A lone tryptophan, set in a helical stretch rich in isoleucine and leucine near the N terminus, is the most recognizable residue at this site. The target is an MPN domain-containing protein, and the starting design is a 78-residue helical minibinder.

Target sequence: MSYVVADSRPESLSLIAAQHEDWIIRQAITLLEQRIFKAGPVLNSPAAVRDYLHLKLVAEPNEVFAVVFLNCQHQVLAYEPMFKGTVDQTSVYPRVLVQRALALNASAVILAHQHPSGMTVPSAADQALTDRLKAALAMVDVRVVDHFIVGKGTPYSFAESGLL

Starting binder: GYLSDAEIDAMINALVAELALYFPEERRHIMRVALRVLARNMADVKAARLPSGRLTREELEEVLREFRRQFEEMLAQQ

A model of the two together, with the target as the first chain:
């Protein structure tokens, strides 16, 4: 890269970096949406859904609790960023999650939220919330398949860690 | 044969390190995720096969080479 254009305005270098990042993220999301949301014989991939949630949540400026709704064949019905702001028991409402699951005729869900701090280790509050949502959804025959915490690095999986 | 997840991550990490000047350090983890997604899915499309999530070394090298080519082309247009 020539220093003449890029070095004349530090702000323009920052804009170029942001454009490169957005381009890559957009390409990956577009490809995943084409594979995840298509109906038919396309195989569901837990890794693809995990990567999708990672990409969608890492760009959020605020803490977001998101849900992927699945049908009985494990096909993705929807991705919904359901709650924003500090994610805890006072901001995440089981009634709303249950209502959406029933409206979409979901048989299962995957939960995800990010820690803006970058840390992926679940807190005791995260575990309590997960247990409460799992119990509420079980009452209407909807299974929680996993709960991912997104931060820097590999998302934390409740299922792989034995907490689900 | 097919690469392990660790081998795929190592090759992607090397590319991210090579391109580090163009991306803020705090955002490089998302670049790794995006490249892994592109690599696994583009190889399946190119081979005209169902999504498998599996990659040979040759497939990953080709995808990363193609990504580098497209990235350089994008830089030249700016």
């Amino acid at each position: 890269m020539s220093y003449v254009v890029a070095d004349s305005r530090p702000e323009s270098l920052s804009l170029i970096a942001a454009q490169h990042e957005d381009w890559i993220i957009r390409q990956a999301i577009t490809l995943l949406e084409q594979r995840i949301f298509k109906a038919g014989p396309v195989l569901n991939s837990p890794a693809a859904v995990r990567d999708y949630l990672h990409l969608k949540l890492v760009a959020e400026p605020n803490e977001v609790f998101a849900v992927v709704f699945l049908n009985c064949q494990h096909q993705v019905l929807a991705y919904e960023p359901m709650f924003k702001g500090t994610v805890d028991q006072t901001s995440v409402y089981p009634r709303v999650l249950v209502q959406r699951a029933l409206a979409l005729n979901a048989s299962a869900v995957i939960l995800a939220h990010q820690h803006p701090s970058g840390m992926t280790v679940p807190s005791a509050a995260d575990q309590a919330l997960t247990d409460r949502l799992k119990a509420a959804l079980a009452m209407v025959d909807v299974r929680v398949v996993d709960h991912f915490i997104v931060g820097k690095g590999t998302p934390y999986s409740f299922a792989e860690s034995g907490l689900l | 044969g097919y690469l392990s997840d660790a081998e795929i991550d190592a090759m992607i990490n090397a590319l991210v390190a090579e391109l580090a000047l163009y991306f803020p350090e705090e955002r490089r983890h998302i670049m790794r995720v995006a490249l892994r997604v592109l690599a696994r899915n583009m190889a399946d499309v190119k081979a005209a096969r169902l999504p498998s999530g599996r990659l040979t070394r040759e497939e990953l090298e080709e995808v990363l080479r193609e990504f580098r080519r497209q990235f350089e082309e994008m830089l030249a247009q700016q």

The structures here are all modeled, so read every effect on binding as a prediction. Each mutant is compared with the parent, meaning the best design so far. At the outset that is the starting binder, which the model cannot place on the target with confidence.

The first mutant, A34V/N41W/V45D/Q78H, is disfavored by the calculation. It adds bulk and a negative charge to the binder's second helix and changes the last residue. Neither it nor the parent docks convincingly, so contacts offer no explanation.

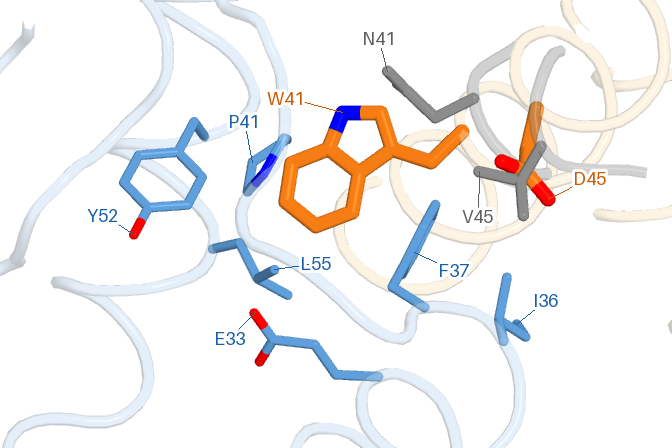
N41W and V45D near target F37, Y52 and L55, with the old binder overlaid on the new pose, old side chains in gray, new ones in orange and target residues in blue. Throughout, dashed lines are the polar contacts of just the one model drawn; the text counts only contacts that most of the models share.

R27T comes out behind in the prediction. A long, positive side chain in the second helix becomes short and neutral, and the binding mode stays unresolved.

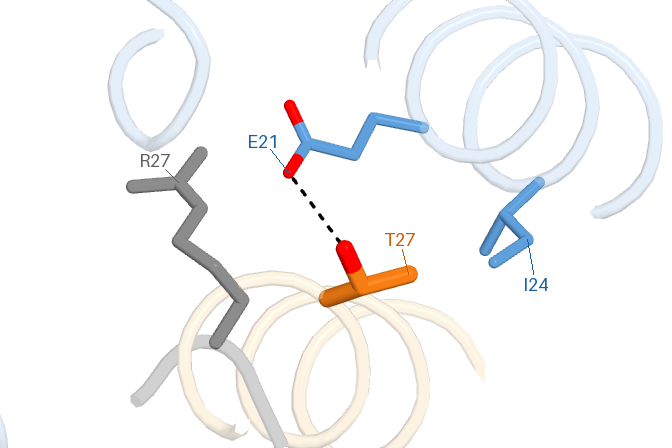
R27T with target E21 and I24, the old binder overlaid on the new pose.

A34L is predicted to impair binding. Leucine adds hydrophobic surface to the second helix, but that alone produces no reliable interface.

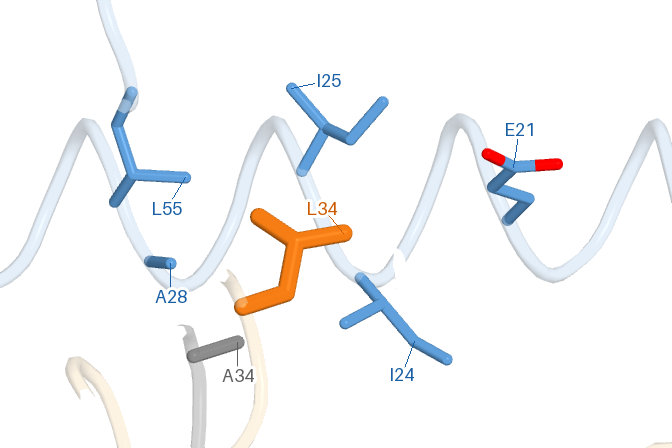
A34L with target I24, I25, A28 and L55.

With R27M/I30E/V37M/N41Y, affinity is expected to drop. These swaps remove a positive charge from the second helix, add a negative one and enlarge two side chains. The placement is too uncertain to single any of them out.

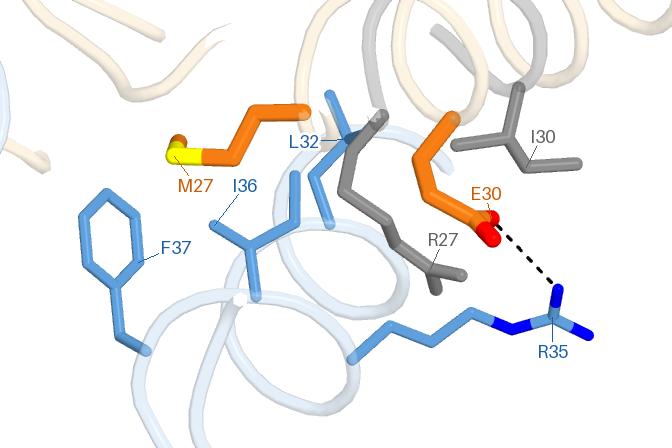
I30E and R27M near target L32, R35 and F37, the old binder overlaid on the new pose.

M31D/A34L/N41D/Q70I is predicted to bind more weakly. Two aspartates enter the second helix, where they could be costly to bury, though there is no dependable pose to check that against.

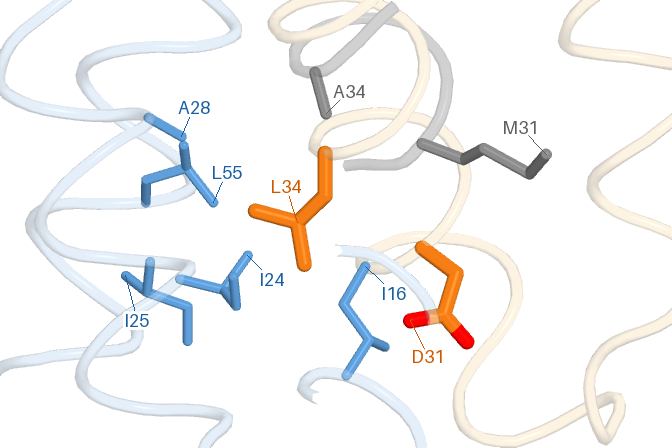
A34L and M31D near target I24, I25 and L55, the old binder overlaid on the new pose.

R27L is disfavored by the calculation, again without a settled pose. Both a polar and a hydrophobic replacement have now lost to arginine, which hints that its charge or reach is useful.

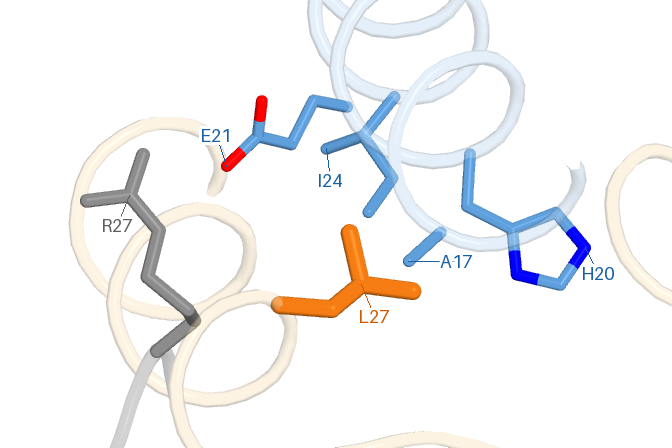
R27L with target H20, E21 and I24, the old binder overlaid on the new pose.

F23A/P24L/A34L comes out behind in the prediction. It pairs the leucine already tried with the loss of an aromatic ring and a proline from the loop before the second helix. No trustworthy contacts emerge to say why it trails.

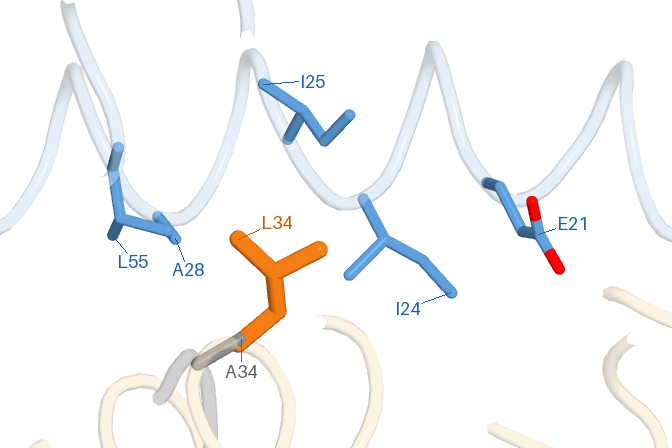
A34L, from F23A/P24L/A34L, with target E21, I24 and I25.

L38I is predicted to improve binding by a large margin and becomes the parent. The binder now has a confident pose, with I38 in its second helix resting against target Q27, A28 and L31. Isoleucine is the same size as leucine but branches closer to the backbone, so it plausibly fits better over the small target A28. That is an inference, since the leucine has no reliable contacts for comparison.

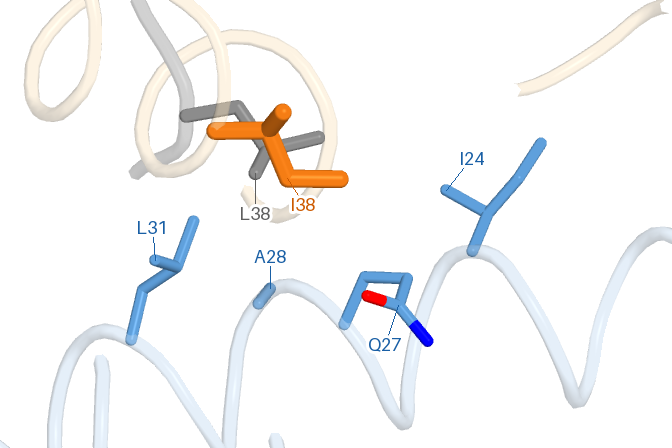
L38I with target Q27, A28 and L31.

M31Y/V37F/N41V is expected to reduce affinity sharply. In the parent, binder M31 lies against target E21, I24 and I25, binder V37 meets target A28 and L32, and binder N41 touches target L31. The mutant no longer docks reliably. Two new rings on this face may be hard to accommodate, but no swap is tested alone.

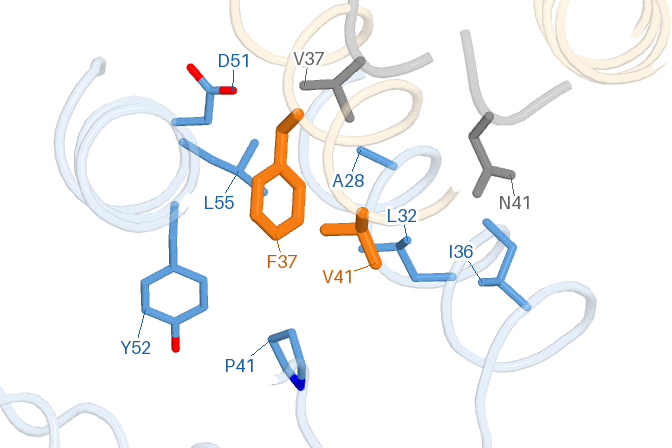
V37F and N41V with target A28, L32, D51 and L55.

The prediction puts H29R/I30L/F71I far behind. The parent's H29 hydrogen-bonds to the backbone of target loop residues G153 and T154, its I30 contacts target H54, L55 and V58, and its F71, in the third helix, reaches target I24. Changing all three costs the confident pose. These swaps keep the broad polar or hydrophobic character, so shape may be what matters.

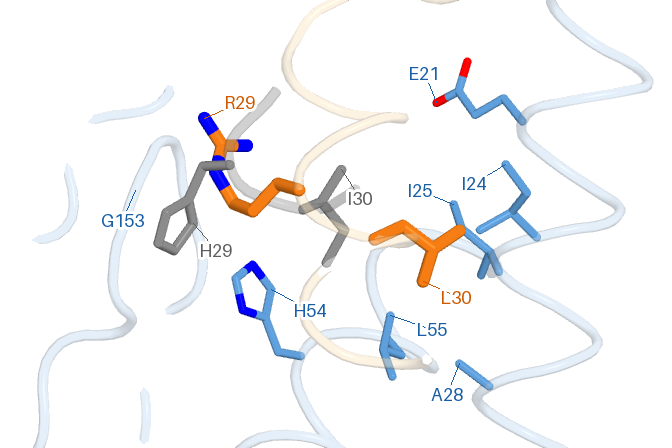
I30L and H29R near target H54, L55 and G153, the mutant overlaid on the parent's pose.

A34W/V37F/N41L is strongly disfavored by the calculation. Binder A34 sits against target I24 in the parent, with V37 and N41 following along the same helical face. The mutant has no dependable placement. Tryptophan where an alanine sufficed could push the helices apart, although the other swaps may contribute.

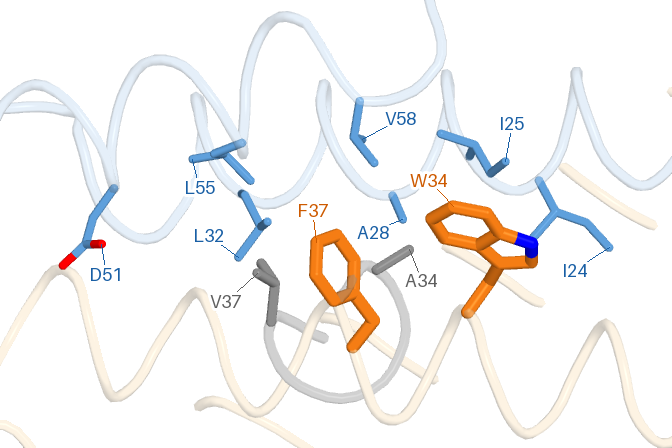
A34W and V37F with target I24, I25, A28 and L32.

Y22W/L35E/Q78I is predicted to bind much more weakly. Binder Y22, in the first helix, has no consistent target contact, while binder L35 covers target I24 and binder Q78 touches target H20. The pose becomes uncertain. A carboxylate beside the hydrophobic target I24 is a likely liability, though its effect is not isolated.

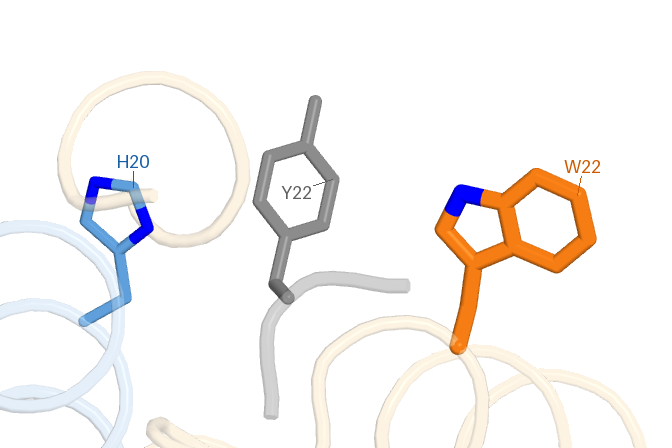
Y22W with target H20, the mutant overlaid on the parent's pose.

M31E is predicted to impair binding. The binder's methionine spans target E21, I24 and I25, whereas glutamate keeps only E21 and brings a like charge close to it. Binder L75 also loses touch with target H20. This single swap suggests that the position needs to cover the two isoleucines without repelling the neighboring acid.

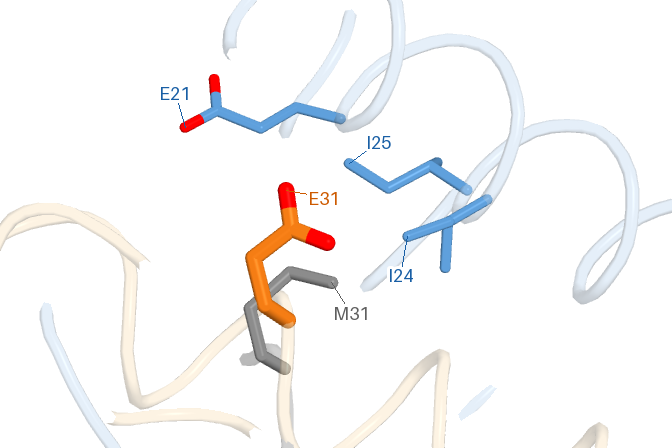
M31E with target E21, I24 and I25.

A39G/N41H/V45E/M74F comes out ahead in the prediction, and all four swaps carry forward. In the binder's third helix, M74 contacts target H20 and W23. F74 keeps both, adds target I24, and hydrogen-bonds to H20 through its own backbone. Binder H41 touches target L31 just as the asparagine does, binder positions 39 and 45 make no lasting contact before or after, and binder I38 gives up target Q27. A phenyl ring suits this aromatic and aliphatic patch, making F74 a plausible but unproven source of the gain.

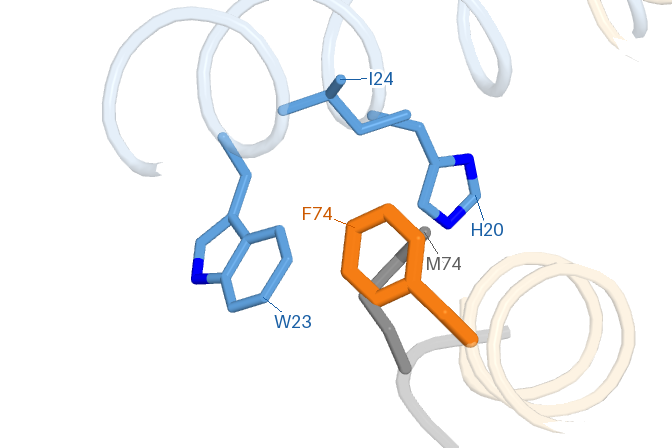
M74F with target H20, W23 and I24.

A34L/L35K/V37L/F74W is expected to reduce affinity greatly. In the new parent, binder A34, L35 and F74 all converge on target I24, with A34 also touching target I25 and V37 lying against target A28 and L32. The mutant loses its defined pose, perhaps because it brings both extra bulk and a charge to that hydrophobic cluster.

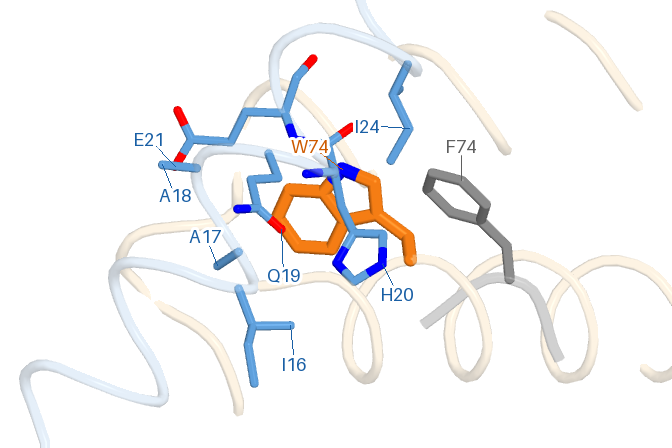
F74W near target H20, E21 and I24, the mutant overlaid on the parent's pose.

The calculation heavily disfavors I30M/A34V/F74L. Binder V34 adds target A28 and L55 to the alanine's contacts, but binder M30 keeps only target V58, losing H54 and L55. Binder L74 retains target H20 and I24 while dropping W23 and the hydrogen bond.

Elsewhere, binder V33, L35 and I38 lose target L55, I24 and L31, respectively. Binder Y22 and Q78 gain hydrogen bonds to the backbone of target I16 and L15, and binder F71 meets target I16. The binder appears to shift, and the new peripheral contacts do not seem to repay the lost central packing.

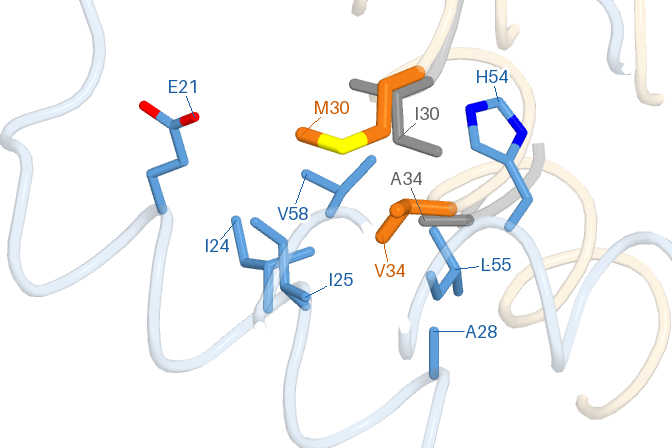
A34V and I30M with target I24, A28, H54, L55 and V58.

Y22V/I30V/V37W is predicted to bind more tightly and replaces the parent. Where binder V37 touches target A28 and L32, W37 leaves A28, keeps L32 and extends to target R35, A48 and D51, hydrogen-bonding to D51. Binder V30 holds target H54 and V58 but releases L55, which binder A34 now contacts. Binder position 22 still has no stable partner. Binder D44 gains a salt bridge with target R35, although binder R40 also comes near that like charge.

An indole offers both a broad surface and a hydrogen-bond donor, which suits this partly polar patch. Phenylalanine and leucine lack that donor, but they too came with other swaps, so the credit remains uncertain.

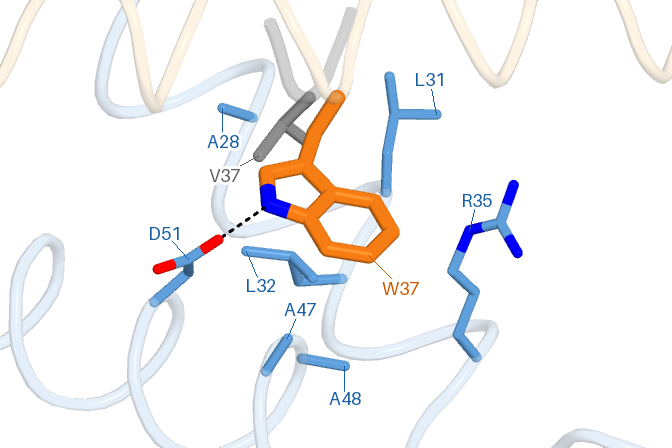
V37W with target L32, R35, A48 and D51.

That mutant is the best design overall. It carries Y22V/I30V/V37W/L38I/A39G/N41H/V45E/M74F, has a confident modeled interface, and is predicted to bind far more tightly than the starting binder.

Final binder: GYLSDAEIDAMINALVAELALVFPEERRHVMRVALRWIGRHMADEKAARLPSGRLTREELEEVLREFRRQFEEFLAQQ

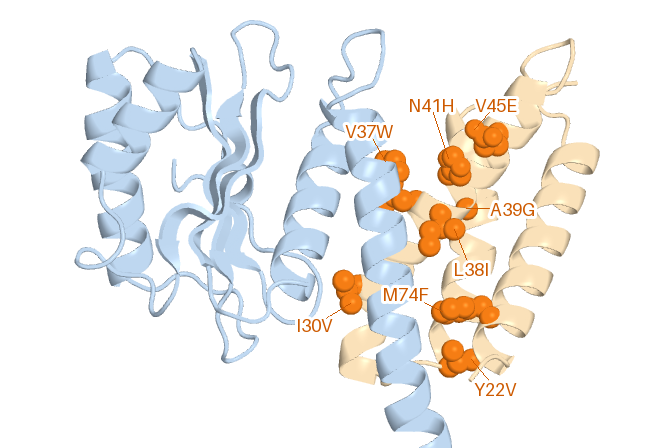
The final complex, with the target in pale blue, the binder in pale orange and the side chains that differ from the start as orange spheres.

For this target, the predictions favor a binder helix with a closely fitted hydrophobic face. The clearest preference is isoleucine at binder position 38, over target A28 and L31. Around target I24 and I25, they favor uncharged M31 and L35 and a small A34 on the binder. Every mutant that enlarges A34 falls behind, though the only such swap tested alone is in a binder with no clear pose. Binder V30 and V33 supply compact side chains for target H54/V58 and D51/L55, respectively.

On either side, the favored designs use aromatics: binder F74 against target H20, W23 and I24, and binder W37 between target L32 and D51. Both arrive with other swaps, so their individual value is less certain. Polar residues line the rim, with binder R27 and D44 forming salt bridges to target E21 and R35, and binder H29 lying against the target's G153–T154 loop.

The predictions argue against an acid at binder position 31 and, more tentatively, against a charge at 35, bulk at 34, or added peripheral contacts that come at the expense of the central hydrophobic fit.